# Side-chain substitutions in a minibinder against a YhcG N-terminal domain-containing protein

The starting design is a 79-residue minibinder that lays two helices across a largely helical face of its target, a YhcG N-terminal domain-containing protein from unclassified Deltaproteobacteria. All structures and binding outcomes here are computed, and none has been tested experimentally.

Target sequence: MSDLATSPDYRAFLAELKARVRHAQLRAALSVNQEMILLYWSIGQDIRAQQAALGWGSKVIPLLAQYLRVAFPDMRGFSERNLRFMRQFAEVWPDPAIVKQLVSQLRLWG

Starting design: MTEEEKKEALKKYVEVLFGILANLLKDQFHDLLEDNGDNTKIFREEFEKYLKQLKKIIKKVVKENKDSFLKWLEKEEAQ

On the binder's first helix, Leu17, Ile20, Leu21 and Leu24 cover an aromatic patch formed by target Tyr40, Phe85, Phe89 and Trp93. The second helix runs from target Arg22 past Trp109 to Ile98. Each step modifies the incumbent, the best design so far. Substituted residues always belong to the binder, and their contact partners to the target.

Step 1. Leu24His replaces a leucine nestled among target Tyr40, Asn82, Phe85 and Met86, while Phe69Ser removes a ring lying against Trp93, Pro94 and Ile98. Predicted binding is reduced. His24 hydrogen-bonds to target Asn33 and Asn82, but Ser69 has no stable partner. The new bonds probably cannot repay the lost hydrophobic packing.

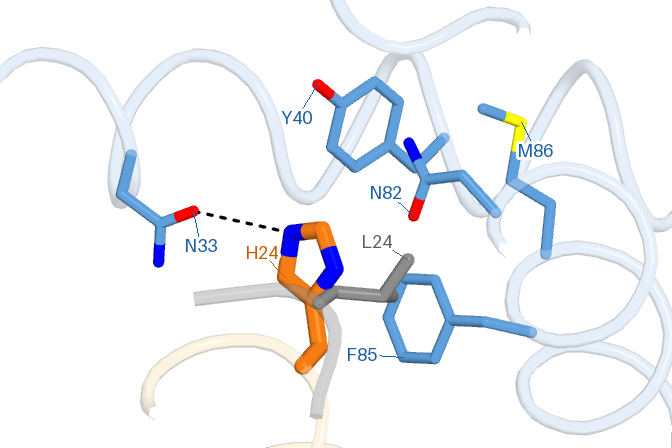
Leu24His among target Tyr40, Asn82 and Phe85, with the old side chain gray, the new one orange and target residues blue. Only one of the repeated predictions is pictured each time, with dashes for its possible hydrogen bonds; the text follows the consensus of the predictions, so the two can differ.

Step 2. Ile20Met alters a contact with target Phe85, Gln88 and Phe89, and Asn65Leu replaces an amide that touches Ile98 and hydrogen-bonds to Gln101. The pair is strongly disfavored by the calculation. No reliable binding arrangement emerges, so added flexibility and a lost hydrogen bond are only possible causes.

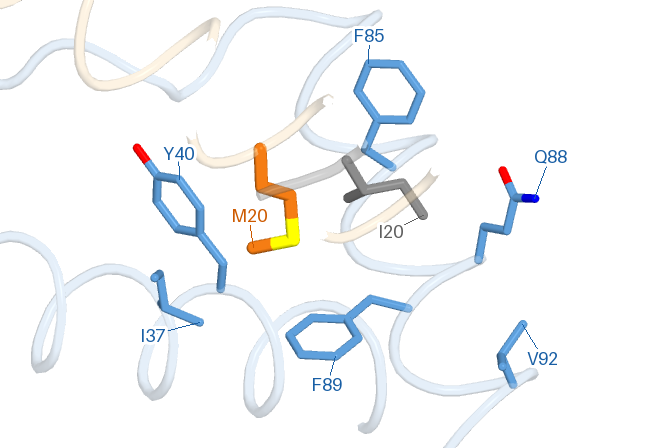
Ile20Met beside target Phe85, Gln88 and Phe89.

Step 3. Leu25Arg, Glu46Arg, Tyr50Val and Asn65Tyr change residues that meet, respectively, target Asn33; His23 and Leu26; Leu30 and Trp109; and Ile98 and Gln101. The variant underperforms badly in silico. Its placement is uncertain, perhaps because several separate patches are disturbed together.

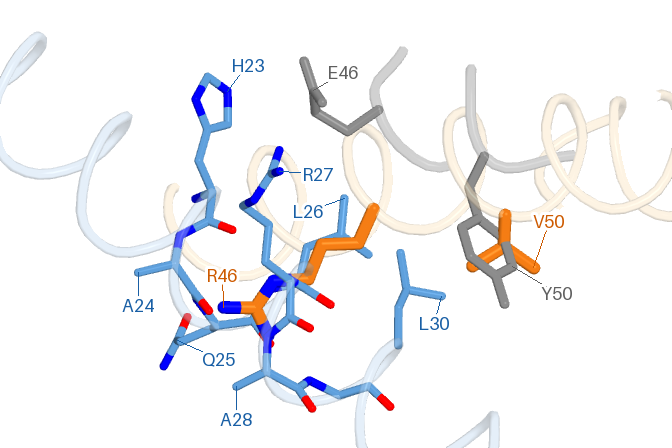
Tyr50Val and Glu46Arg, overlaid on the incumbent's pose, near target His23, Leu26 and Leu30.

Step 4. Leu21Gly and Asn23Tyr alter contacts with target Phe89 and Phe85. They accompany Glu46Gln, beside His23 and Leu26, and Ser68Phe, where the serine grazes Ile98. This design is predicted to bind far worse, and its contacts cannot be trusted. Glycine is a plausible cause, since it removes packing and tends to destabilize helices.

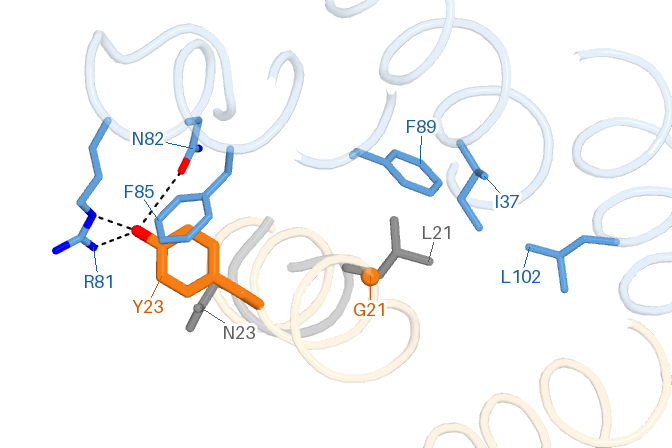
Asn23Tyr and Leu21Gly near target Phe85 and Phe89.

Step 5. Ile20Met and Leu21Tyr replace neighbors on target Phe89, Asp27His changes a hydrogen-bond partner of Asn82, and Ile58Thr alters a contact with Trp93. Predicted binding is sharply reduced, leaving no dependable model of the complex. Reshaping three aliphatic side chains may spoil the fit to the aromatic patch.

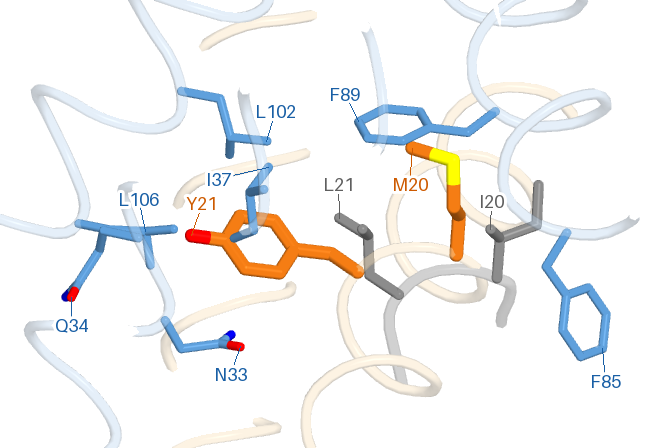
Ile20Met and Leu21Tyr, overlaid on the incumbent's pose, near target Ile37, Phe85 and Phe89.

Step 6. Leu24Asn puts an amide in place of the leucine against target Tyr40, Phe85 and Met86, and Asn65Asp adds charge beside Ile98 and Gln101. The calculation heavily disfavors the result and cannot settle its position. The cost of stripping water from polar groups near hydrophobic surface is a likely contributor.

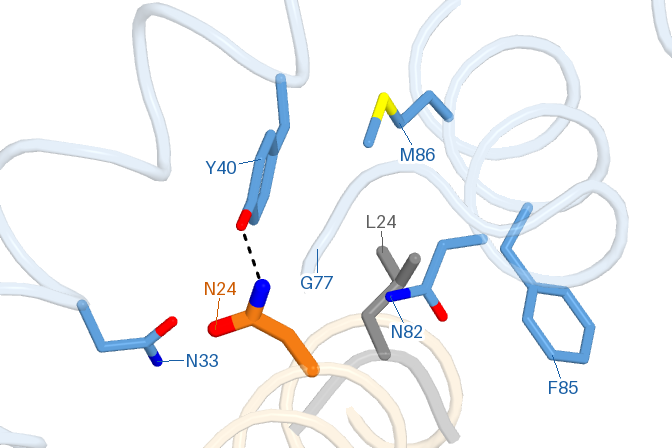
Leu24Asn among target Tyr40, Phe85 and Met86.

Step 7. Ile20His changes the contact with target Phe85, Gln88 and Phe89, and Asp27Ser the bond to Asn82. Gln28Glu lies loosely near Tyr40, and Glu46Tyr beside His23 and Leu26. The variant is predicted to bind more weakly. All four new residues form hydrogen bonds, but His20 no longer reaches target Phe89, suggesting that nonpolar coverage matters more there.

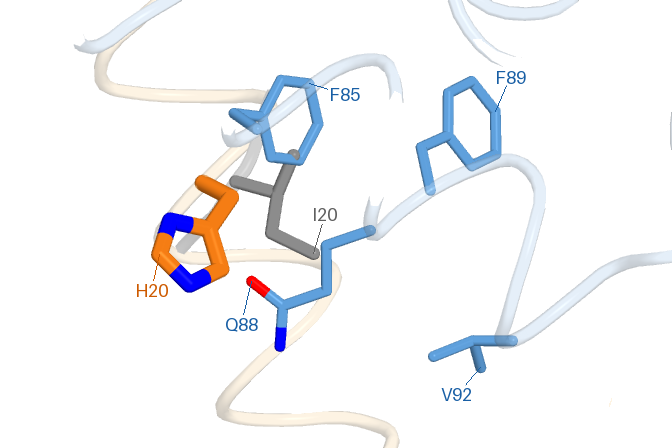
Ile20His beside target Phe85, Gln88 and Phe89.

Step 8. Leu17Tyr and Leu21Thr replace leucines that together cover target Phe89 and Trp93. Phe43Leu alters a contact with Leu26, and Ile57Leu those with Gln105 and Leu106. The combination greatly underperforms in silico and has no well-defined binding mode. Crowding at binder position 17 and poorer packing at 21 could both contribute.

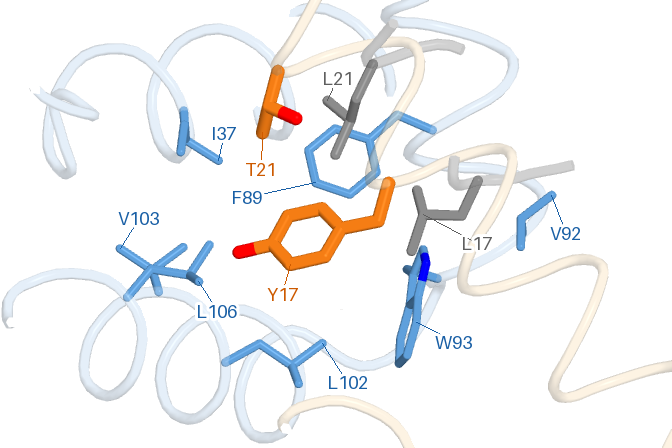
Leu17Tyr and Leu21Thr near target Phe89 and Trp93.

Step 9. Glu46Gln neutralizes a residue against target His23 and Leu26, while Lys60Arg exchanges a hydrogen-bond donor to Gln105. Predicted binding is essentially unchanged, and the starting design remains the incumbent. Arg60 preserves the bond and Gln46 only brushes target Leu26, so the glutamate's packing appears dispensable.

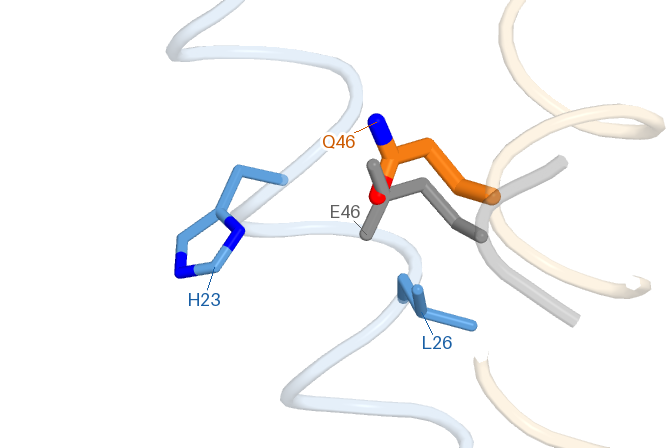
Glu46Gln beside target His23 and Leu26.

Step 10. Phe29Met replaces a ring on target Ala29 and Leu30, and Tyr50Phe removes the hydroxyl from one on Leu30 and Trp109. The calculation shows no clear preference, so neither is kept. Met29 meets target Ala29 and Asn33, while Phe50 adds Asn33 and Leu106. Gains and losses in packing may cancel.

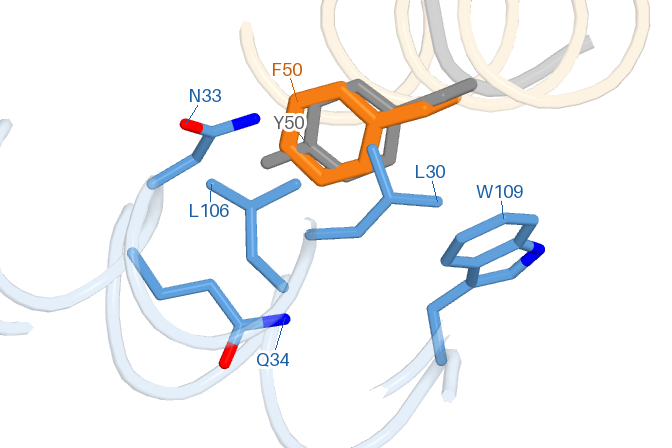
Tyr50Phe among target Leu30, Asn33, Leu106 and Trp109.

Step 11. Asn23Trp enlarges a residue on target Phe85, and Val61Tyr one set among Trp93, Gln101 and Leu102. The pair is predicted to bind worse. Trp23 gains contacts, but Tyr61 retains only target Gln101, and binder Lys60 and Glu64 lose their hydrogen bonds. Tyrosine may be too bulky for the valine's niche.

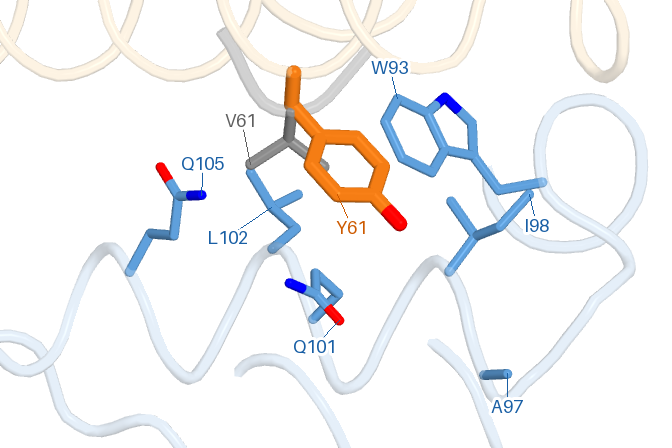
Val61Tyr near target Trp93, Gln101 and Leu102.

Step 12. Tyr13Gln, Asn23His and Gln53Arg change residues resting on target Val92, Phe85 and Trp109, respectively, and Ser68Lys one scarcely reaching Ile98. Predicted binding is improved, and all four pass into the new incumbent. Gln13 hydrogen-bonds to the target's Val92 backbone, His23 bonds to Asn82 while still touching Phe85, and Arg53 stays on Trp109. Lys68 forms a salt bridge with target Asp95. Polar links around an intact hydrophobic center probably explain the gain, though no substitution can be credited alone.

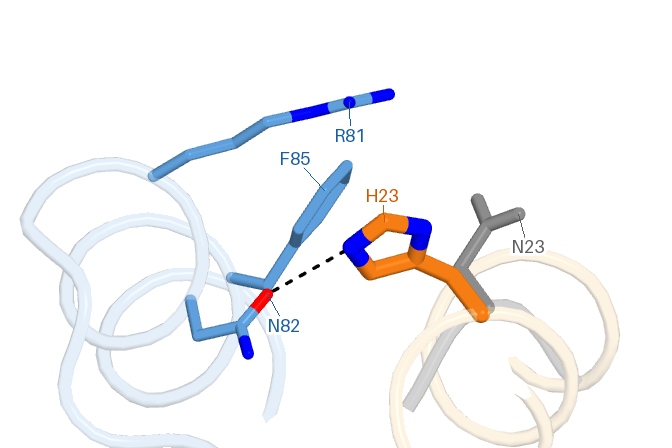
Asn23His beside target Arg81, Asn82 and Phe85.

Step 13. Gln28Tyr replaces a residue now touching target Met36 and bonded to Tyr40, and His30Val one against Arg76. Ile42Val and Phe47Tyr affect positions without persistent contacts. The variant performs comparably in silico and is set aside. Tyr28 lies against target Val32, Asn33 and Met36, possibly offsetting the lost bond and Val30's faint contact with Arg76.

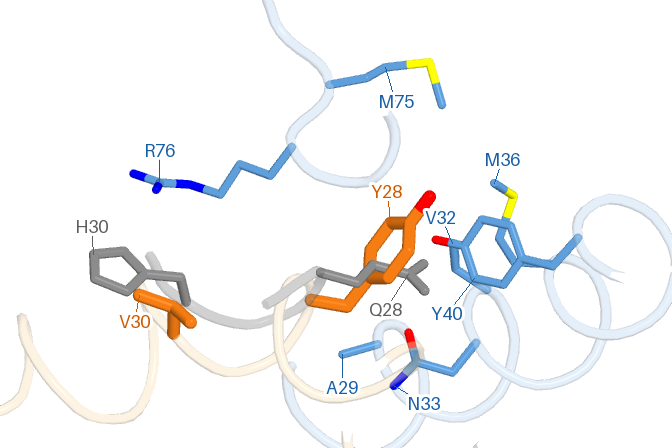
Gln28Tyr and His30Val near target Val32, Met36 and Arg76.

Step 14. Gln13Met removes the amide bonded to target Val92, and Leu21Tyr enlarges the residue on Phe89. Glu46Asn shortens the side chain against His23 and Leu26, and Arg53Val the one against Trp109. The calculation disfavors this set. The binder shifts, with Tyr21 meeting target Ile37, Val103 and Leu106, while binder Leu24 loses Asn82 and Met86. The larger ring may push the first helix out of place.

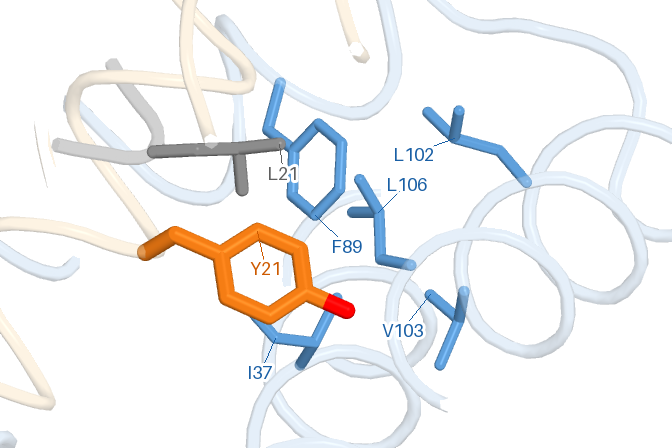
Leu21Tyr among target Ile37, Phe89, Val103 and Leu106.

Step 15. Asp27Ser replaces a residue bonded to target Arg76 and Asn82, and Gln28Arg one engaging Met36 and Tyr40. This design outperforms the incumbent in silico and succeeds it. Ser27 keeps the Asn82 bond without the Arg76 salt bridge, while Arg28 still touches Met36 and bonds to Asn33 and the Ala29 backbone. Arginine's reach and multiple donors plausibly suit this target helix, although the two effects are not separated.

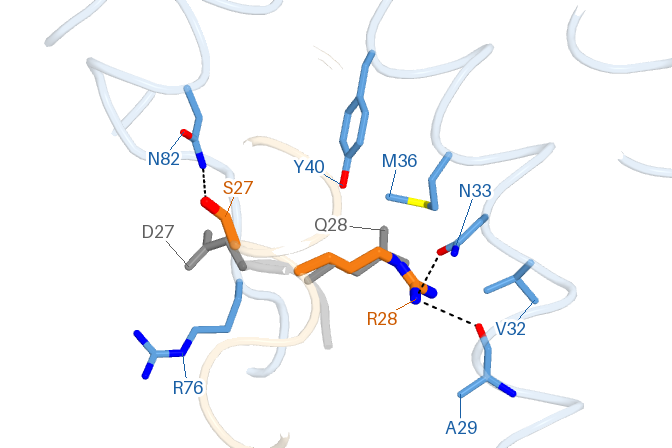
Gln28Arg and Asp27Ser near target Ala29, Asn33, Met36 and Asn82.

Step 16. Leu17Ala trims a residue on target Phe89 and Trp93, and Trp72Gln replaces a ring now against Pro94, Asp95 and Ile98. The variant is predicted to bind more tightly, and both substitutions are retained. Ala17 still touches target Trp93, Gln72 bonds to the Val92 backbone, and binder Ile58 gains Trp93 and Leu102. Smaller side chains may let the second helix settle closer.

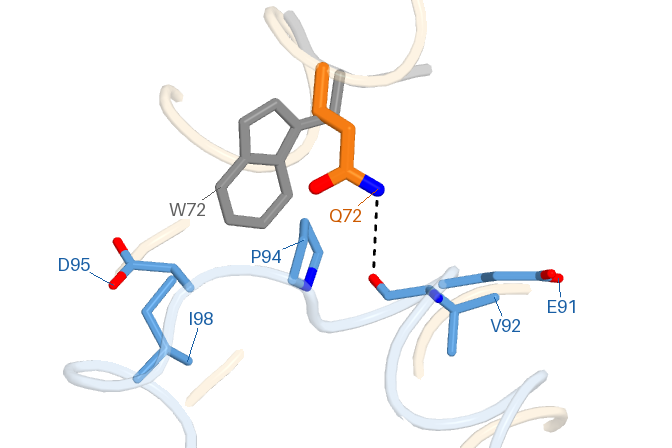
Trp72Gln beside target Val92, Pro94 and Asp95.

Step 17. Leu25Phe enlarges a residue on target Asn33, and Asn36Tyr one that skims Gln25. Predicted binding stays about level, so the incumbent stands. Phe25 adds target Ile37 and Tyr40, while Tyr36 finds no lasting partner. Binder Gln13 loses its Val92 bond and binder Leu24 its Phe85 contact, perhaps cancelling the gain.

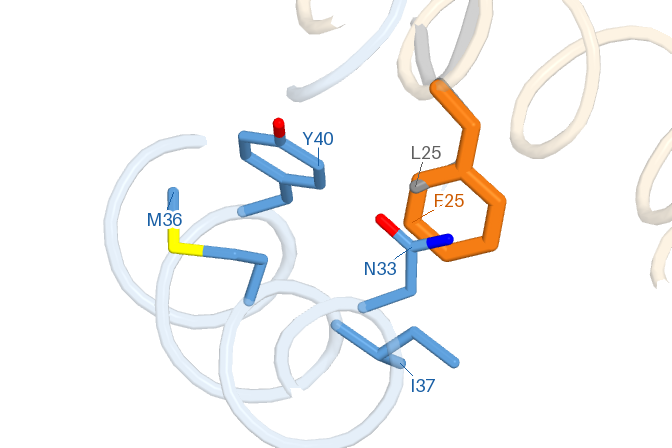
Leu25Phe near target Asn33, Ile37 and Tyr40.

The best design overall comes from step 16 and carries Tyr13Gln, Leu17Ala, Asn23His, Asp27Ser, Gln28Arg, Gln53Arg, Ser68Lys and Trp72Gln. It is predicted to bind far better than the starting design, through a confidently modelled interface.

Final design: MTEEEKKEALKKQVEVAFGILAHLLKSRFHDLLEDNGDNTKIFREEFEKYLKRLKKIIKKVVKENKDKFLKQLEKEEAQ

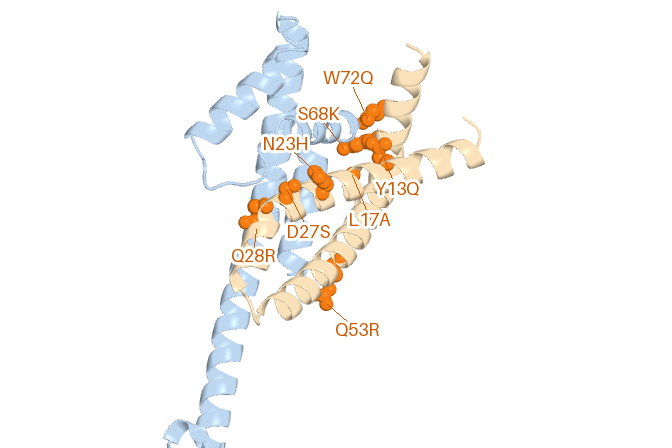
The final complex, with the target pale blue, the binder pale orange and side chains that differ from the start as orange spheres.

Against this target, the predictions favor an aliphatic center with a polar rim. Binder Ile20, Leu21 and Leu24 cover target Tyr40, Phe85 and Phe89, while binder Ile57, Ile58 and Val61, joined by Phe69, cover the surface around target Trp93 and Leu102. Alanine suffices at binder position 17.

At the rim, the favored side chains donate hydrogen bonds or pair charges: glutamines at 13 and 72 for the target's Val92 backbone, histidine at 23 and serine at 27 for Asn82, arginine at 28 for Ala29 and Asn33, asparagine at 65 for Gln101, and lysine at 68 for Asp95.

The calculation disfavors every variant that replaces binder Ile20, Leu21, Leu24 or Asn65, or puts tyrosine at 17 or 61, and extra aromatic packing at 25, 28 or 50 brings no evident benefit. Because substitutions always come in groups, these preferences for individual positions remain inferences.